Researcher: The target is an acyl carrier protein from an unclassified Kitasatospora, possibly just one domain of it: MATTTEHGPVVADIIGIFADILDADGEISPDSDFFESGGNSVLAGVLVAKLQKAFQAKVTIREVFAASTPAQLADVVVARAAAPR

The starting design is an antibody Fv, numbered sequentially along each chain: VH: QVQLVQSGAEVKKPGASVKVSCKASGYTSTEYYIHWVRQAPGQRLEWMGWIYTPYGKTRYSQKFQDRVTITRDTSTTTAYMELSSLRSEDTAVYYCALVLVGRDGERFDIWGQGTMVTVSS VL: DIVMTQSPDSLAVSLGERATINCKSSQSLDIGGIKLKETAWYQQKPGQPPNLLIYWVDKLASGVPDRFSGSGSGTDFTLTISSLQAEDVAVYYCHQDFLDLSTFGGGTKVEIK

Folding the sequences together gives this model.
């Protein structure tokens, strides 16, 4: 039994961002690892900046290393919006 | 409110291993980082590594990477740091720290009370 | 690993006066012209774990008095205590987590003159 997910549109947006940064249109899935797909520390910095702009969320570079797929990063973005103070 | 409670003090002999636990309580999200930081008496803080608990991903300081292992058990919300091949210079207080990012992007650090590990012959 | 070098090692300041602590990183904490601002400052009193004061270079952590401030960019970062209070006697550490690794500075002991 599946619960409602609000990650689908966020995952899709992040897939697009990965594909743009990595020049990999059509090759990125929700489970594509940023670094295994050709990313590096410099491009991770670019990714952080694009995520901050796209989602108004202060995603750290450490979070990219820890949650390096579109599905995982979507979890970070959504969880931040839901985090208790 | 969130708390980190660490296991008790340990006395070890050179060559042994130590495993320190760090239990998080009062937090309902499973998405957090646990850092391990040590401090020898009178010395500076030294970062050892982190774990991102949902996926178990780790990174280690170059100094410790050959001897440290950080793990977690999500069912008990507990992180572990194991340091092997202990020497006298590993005598230190070992801290765990949890880094949270709040709804508006605010950062919060929660630190454990520290665990004294003494390595002596 | 990025080395964080603090100065001075110790600092004696009269009550109510300004204390300034500097921290220099061994490499720029910018990537491709993007300033990631992944530095922090911690306060530590004897027998206690560290306490976060400043994150992202200049953002004041919750509950921290506004006499604390941070600044800097590139390789040079500063913690300022505008008017030193008795409870500010502590050791202060700068910290970076620019990439996937993290390091602390050597610490600066602040005392009342």
């Amino acid at each position: 039994m599946a619960t409602t997910t609000e990650h689908g549109p966020v995952v899709a947006d992040i897939i697009g961002i990965f594909a743009d940064i990595l020049d990999a249109d059509g090759e990125i899935s929700p489970d594509s690892d940023f670094f295994e797909s050709g990313g590096n520390s410099v491009l991770a910095g670019v990714l952080v900046a694009k995520l901050q702009k796209a989602f108004q969320a202060k995603v750290t570079i450490r979070e990219v290393f820890a949650a390096s797929t579109p599905a995982q990063l979507a979890d970070v973005v959504v969880a931040r919006a839901a985090a208790p103070r | 409110q969130v708390q980190l409670v660490q296991s008790g003090a340990e006395v070890k002999k050179p060559g042994a291993s130590v495993k320190v636990s760090c239990k998080a309580s009062g937090y309902t999200s499973t998405e957090y980082y646990i850092h391990w930081v040590r401090q020898a008496p009178g010395q500076r803080l030294e970062w050892m590594g982190w774990i991102y608990t949902p996926y178990g991903k780790t990174r280690y300081s170059q100094k410790f990477q050959d001897r440290v292992t950080i793990t977690r058990d999500t069912s008990t919300t507990t992180a572990y740091m194991e340091l092997s091949s202990l020497r006298s210079e590993d005598t230190a207080v070992y801290y765990c720290a949890l880094v949270l990012v709040g709804r508006d992007g605010e950062r919060f650090d929660i630190w454990g009370q520290g665990t004294m590990v003494t390595v002596s012959s | 690993d990025i080395v964080m070098t603090q100065s001075p090692d110790s600092l004696a300041v009269s009550l109510g006066e300004r204390a300034t602590i500097n921290c220099k990183s061994s490499q720029s904490l910018d990537i491709g012209g993007i300033k990631l601002k992944e530095t922090a400052w911690y306060q530590q009193k004897p027998g206690q774990p560290p306490n976060l004061l400043i994150y992202w270079v200049d953002k004041l952590a919750s509950g921290v008095p506004d006499r604390f401030s941070g600044s800097g960019s590139g390789t040079d970062f500063t913690l300022t205590i505008s008017s030193l209070q008795a409870e500010d006697v502590a050791v202060y550490y700068c910290h970076q987590d620019f990439l996937d690794l993290s390091t602390f500075g050597g610490g600066t002991k602040v005392e009342i003159k």

How does it sit?

Modeller: Heavy-chain Y33, H35, W50, Y52 and K57 gather around the target's helical stretch from R62 to A66. Heavy-chain Y55 reaches target D75, and CDR-H3 meets the target's tail from R80 to R85. Light-chain CDR-L1 covers target V42 and V46, while light-chain D97 forms a salt bridge with target R62. All structures here are computed, and every verdict on binding is a prediction from a modelled interface, not a measurement.

Researcher: Each step edits the template, the best design so far. What does heavy-chain Y55->P do?

Modeller: It ranks worse. In CDR-H2, the tyrosine lies against target Q72 and hydrogen-bonds to D75. Proline cannot donate that bond and restricts the backbone, either of which could matter. The variant has no reliable pose, so its contacts are unknown.

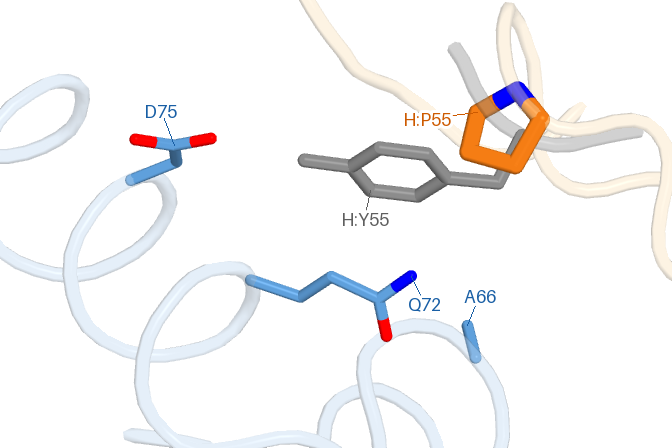
Heavy-chain Y55->P overlaid on the template's pose near target Q72 and D75, with the old side chain gray, the new orange and target residues blue. Dashes in these pictures mark polar contacts in a single prediction; the discussion ignores those that don't recur across predictions.

Researcher: And heavy-chain Y55->Q + light-chain D97->E?

Modeller: The pair is expected to hurt, and its placement is uncertain. Glutamine can hydrogen-bond but lacks the ring that meets target Q72. Glutamate keeps the charge facing target R62 but carries it farther out. Their effects cannot be separated.

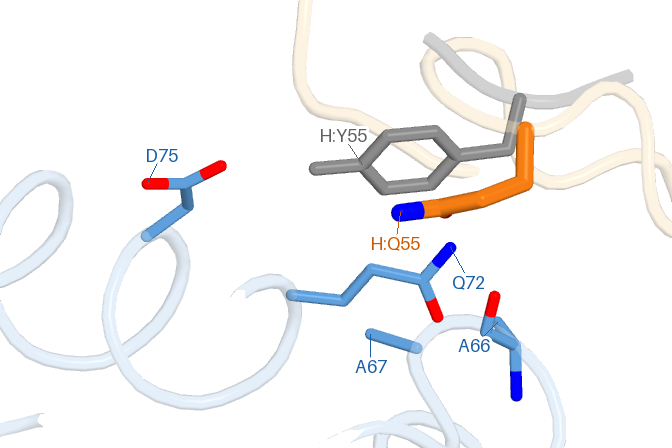
Heavy-chain Y55->Q overlaid on the template's pose, with target Q72 and D75.

Researcher: What about heavy-chain Y52->L?

Modeller: That is inferior by the score. This CDR-H2 tyrosine rests on target A66. A flat ring may cover that small side chain better than branched leucine, though there is no dependable pose to check.

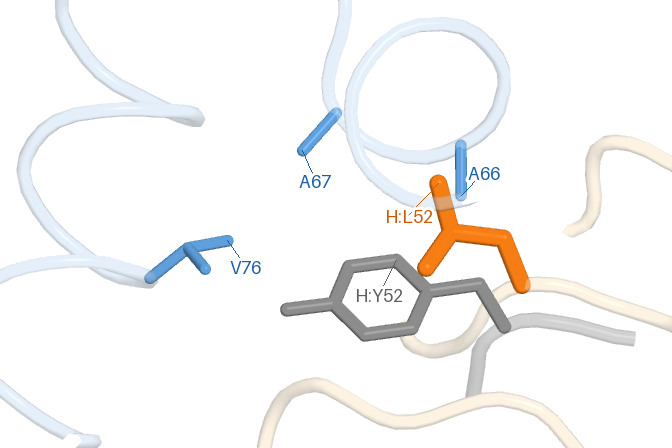
Heavy-chain Y52->L overlaid on the template's pose, beside target A66, A67 and V76.

Researcher: How does light-chain S62->Y fare?

Modeller: It ranks about the same, so the template stays. The CDR-L2 serine only grazes target R85, and tyrosine finds no lasting partner, suggesting a peripheral position. Heavy-chain K57 also slips off target F65, at no evident cost.

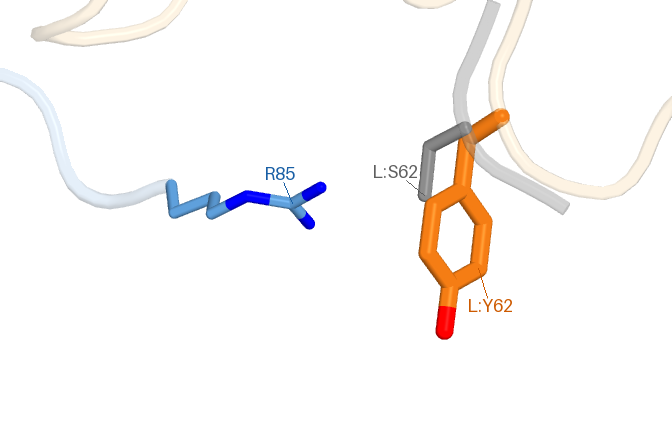
Light-chain S62->Y with target R85.

Researcher: Next is heavy-chain H35->Y + light-chain E38->R.

Modeller: Together they rank worse. The histidine sits against target R62, and the glutamate brushes T60 and I61. Tyrosine could crowd R62, and arginine could repel it, but both are guesses because the variant cannot be placed with confidence.

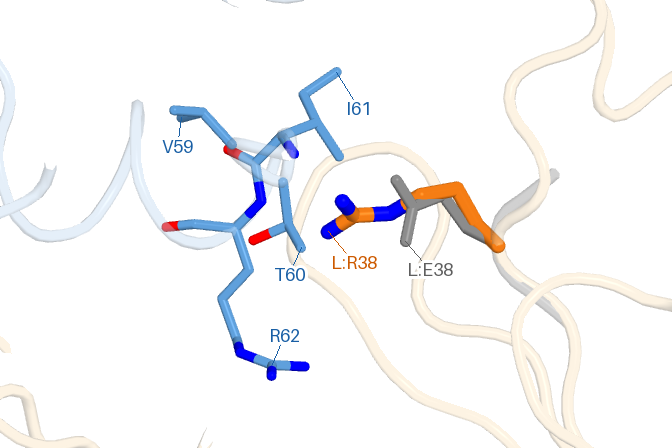
Light-chain E38->R overlaid on the template's pose, near target T60, I61 and R62.

Researcher: In CDR-H3, what about heavy-chain R103->H + E106->G?

Modeller: These are expected to hurt. The arginine hydrogen-bonds to the backbone of target A81, and the glutamate pairs with R85. Histidine has less reach and glycine no charge, so the hold on the tail may loosen. The new pose is unresolved.

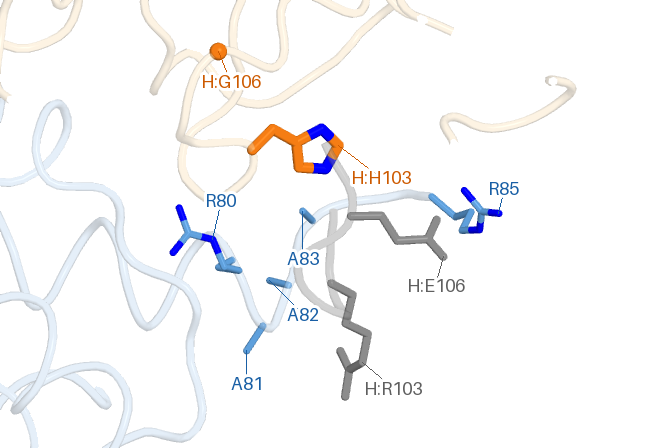
Heavy-chain R103->H + E106->G overlaid on the template's pose, along target R80 to A83 and R85.

Researcher: And light-chain L99->Y?

Modeller: By the score it is inferior. Leucine in CDR-L3 nestles against target S41. The longer, rigid tyrosine may not fit there, although no trustworthy pose shows a clash.

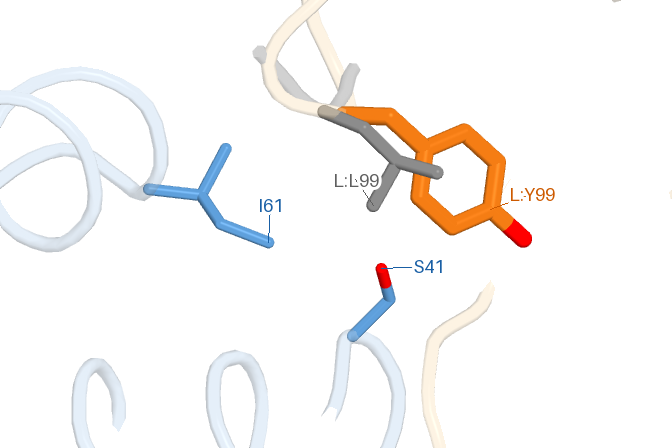
Light-chain L99->Y with target S41 and I61.

Researcher: What comes of heavy-chain Y33->V + light-chain D97->P?

Modeller: The variant ranks worse and has no clear docking position. Valine gives up a ring spanning target R62, E63 and A66, while proline removes the charge paired with R62. Either loss could be responsible.

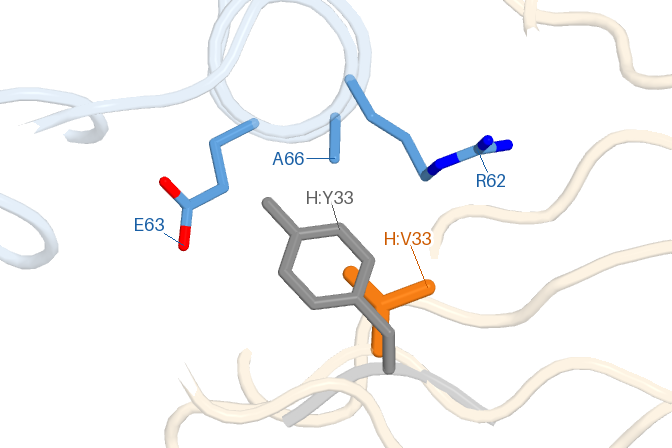
Heavy-chain Y33->V with target R62, E63 and A66.

Researcher: How about heavy-chain G102->S?

Modeller: It is expected to hurt. This CDR-H3 glycine only skims target R80, A83 and P84, and the serine variant lacks a reliable pose. The contacts do not explain the result.

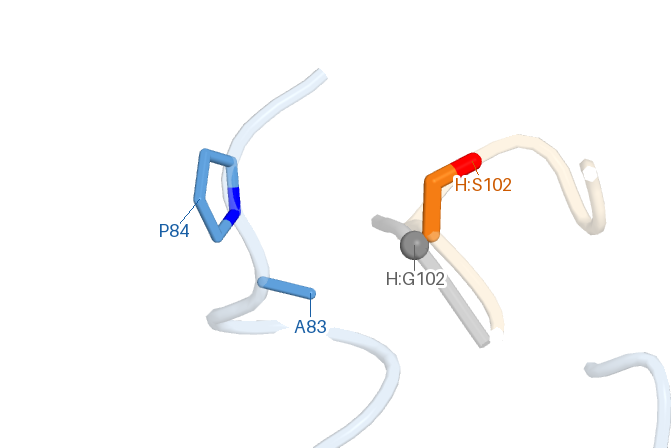
Heavy-chain G102->S near target A83 and P84.

Researcher: And its neighbour, heavy-chain V101->I?

Modeller: That ranks better and becomes the template. Both side chains lean on target R80, but the isoleucine's backbone also hydrogen-bonds to it. The extra carbon may settle the loop slightly differently in this setting. Heavy-chain K57 loses its contact with target F65.

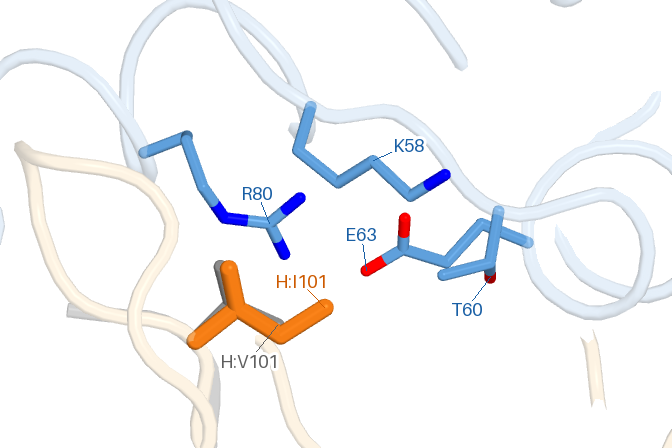
Heavy-chain V101->I with target K58, T60, E63 and R80.

Researcher: What does heavy-chain Y33->F do?

Modeller: It ranks far better and is carried forward. In the template, this CDR-H1 tyrosine hydrogen-bonds to the backbone of target R62 and E63. Phenylalanine gives up those bonds but still covers R62, E63 and A66. Meanwhile heavy-chain Y55 gains contact with target A67, and hydrogen bonds form from heavy-chain R103 to the target's A81 backbone and from the light-chain L101 backbone to target R62. Burying a hydroxyl costs it its water partners, so a plain ring may seat more comfortably.

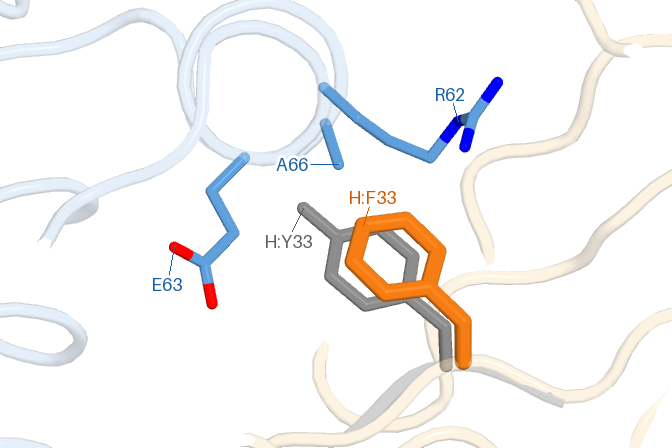
Heavy-chain Y33->F beside target R62, E63 and A66.

Researcher: Then heavy-chain R103->I + light-chain L101->Y?

Modeller: The pair is inferior by the score. Isoleucine keeps the contacts along the target's tail and removes a like charge near R85, but loses the hydrogen bond to the A81 backbone. The light-chain tyrosine retains the backbone bond to target R62, and light-chain L99 adds another. The lost A81 bond may be the cost, or the tyrosine's bulk.

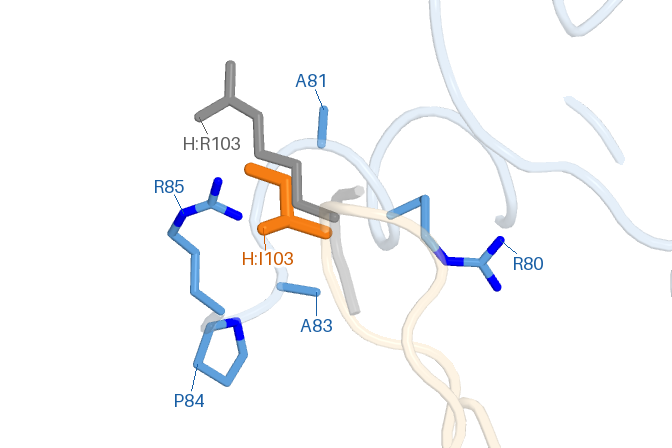
Heavy-chain R103->I with target A81, A83, P84 and R85.

Researcher: What about heavy-chain E31->N + light-chain D97->E?

Modeller: They are expected to help, and both enter the template. Asparagine keeps the contact with target A79 and removes a negative charge that lay near D75 in the starting design. Light-chain position 97 trades its salt bridge with target R62 for a backbone hydrogen bond, and light-chain L99 gains one too. Neither edit is isolated, and the same glutamate accompanied a worse result earlier.

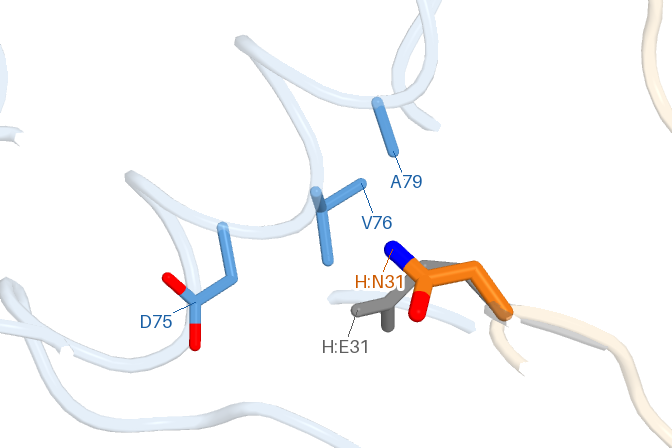
Heavy-chain E31->N near target D75, V76 and A79.

Researcher: How does heavy-chain G102->L compare?

Modeller: It is level by the score and is not kept. The backbones of heavy-chain L102 and G105 bond to target R80, while heavy-chain I101 loses that bond. Heavy-chain E106 pairs with target R62 but also nears the like-charged E63, and contacts with target A83 and S41 drop away. Gains and losses seem to cancel, so glycine is not essential in this template.

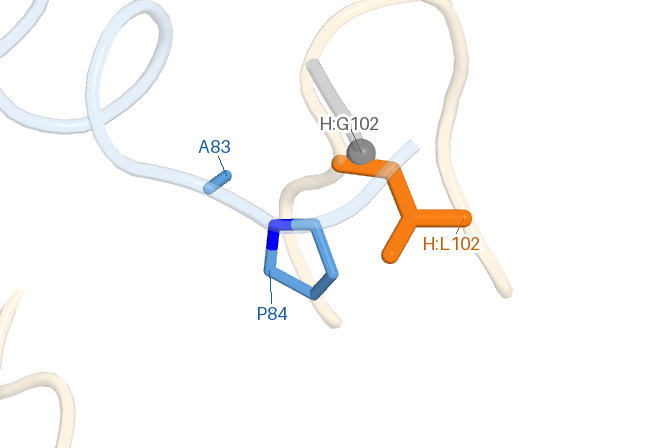
Heavy-chain G102->L near target A83 and P84.

Researcher: And heavy-chain V99->S + light-chain T39->L?

Modeller: They rank far worse. Neither original residue holds a steady target contact, nor does the new leucine. Serine hydrogen-bonds to target R62, which also gains salt bridges with heavy-chain E106 and light-chain E97. However, heavy-chain I101 loses its bond to target R80, and heavy-chain R103 comes off A81 and A83. The edits may disturb the support beneath the loops, outweighing the added polar contacts.

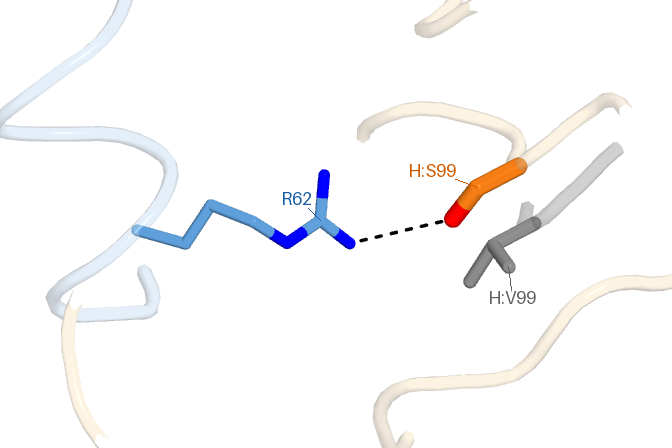
Heavy-chain V99->S with target R62.

Researcher: What happens with the reversal, heavy-chain I101->V?

Modeller: It ranks about the same, and isoleucine stays. Valine still touches target R80, without the backbone hydrogen bond. Isoleucine's earlier advantage therefore seems to depend on the surrounding residues.

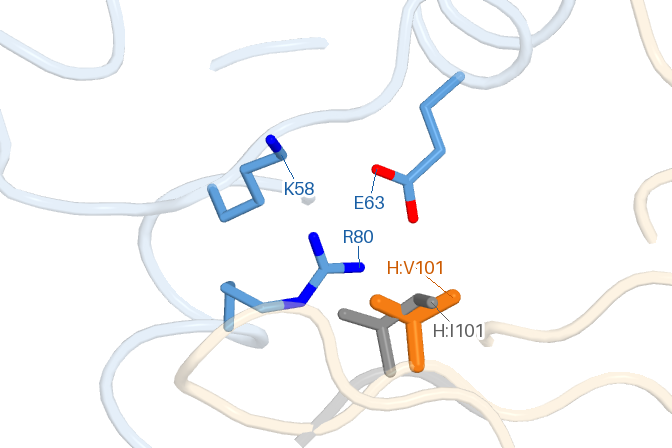
Heavy-chain I101->V with target K58, E63 and R80.

Researcher: How about heavy-chain Y52->F + light-chain D100->R?

Modeller: That is far inferior by the score, with no settled pose. Phenylalanine removes the hydroxyl from the ring over target A66. Arginine replaces a short acid against target F65 with a long positive side chain, on a loop that also meets R62. Repulsion is plausible, but either edit could be the cause.

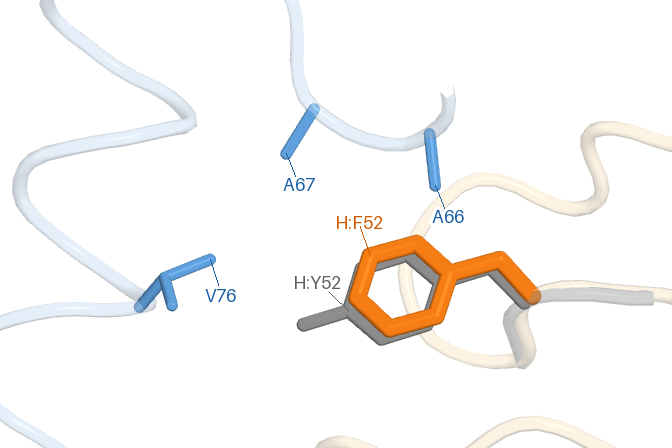
Heavy-chain Y52->F overlaid on the template's pose, beside target A66, A67 and V76.

Researcher: And heavy-chain D104->G + F108->V?

Modeller: The pair ranks better and is kept. Glycine gives up a salt bridge with target R85 and just brushes R80, while position 108 has no steady target contact either way. Heavy-chain R103 loses its backbone bond with target P84 but also moves away from the like-charged R85, and heavy-chain N31 leaves target A79. CDR-H3 may be more relaxed, though the contacts alone do not explain the gain.

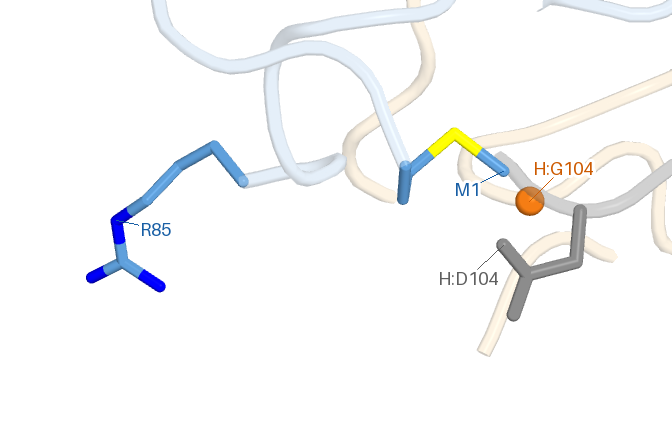
Heavy-chain D104->G with target M1 and R85.

Researcher: Which design is best overall?

Modeller: The one carrying heavy-chain E31->N + Y33->F + V101->I + D104->G + F108->V and light-chain D97->E. It ranks far better than the start, with a confidently predicted interface: VH: QVQLVQSGAEVKKPGASVKVSCKASGYTSTNYFIHWVRQAPGQRLEWMGWIYTPYGKTRYSQKFQDRVTITRDTSTTTAYMELSSLRSEDTAVYYCALVLIGRGGERVDIWGQGTMVTVSS VL: DIVMTQSPDSLAVSLGERATINCKSSQSLDIGGIKLKETAWYQQKPGQPPNLLIYWVDKLASGVPDRFSGSGSGTDFTLTISSLQAEDVAVYYCHQEFLDLSTFGGGTKVEIK

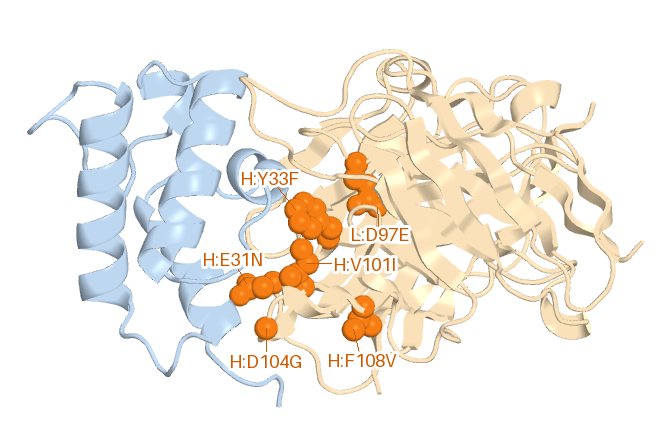
The final complex, with the target pale blue, the binder pale orange and the changed side chains as orange spheres.

Researcher: So what does this target want from a binder?

Modeller: The predictions favor aromatic cover over target R62, E63 and A66, supplied by heavy-chain F33, W50 and Y52. The clearest single gain comes from a ring without a hydroxyl at heavy-chain 33. They also favor keeping heavy-chain Y55 for target Q72 and D75, a branched hydrophobic residue at heavy-chain 101 against target R80, and heavy-chain R103 bonding to the target's A81 backbone.

In the favored design, light-chain I31, I34, L36 and W56 give hydrophobic cover to target V42, V46, I61 and K58. Target R62 is held by hydrogen bonds from light-chain S102 and the backbones of E97, L99 and L101.

The predictions argue against proline at heavy-chain 55, leucine at heavy-chain 52, serine at heavy-chain 102 and tyrosine at light-chain 99. Arginine at light-chain 38 or 100 is suspect, though seen only in paired edits. Avoid adding salt bridges for their own sake, since the design with extra ones to target R62 and a looser hold on the tail ranks far worse.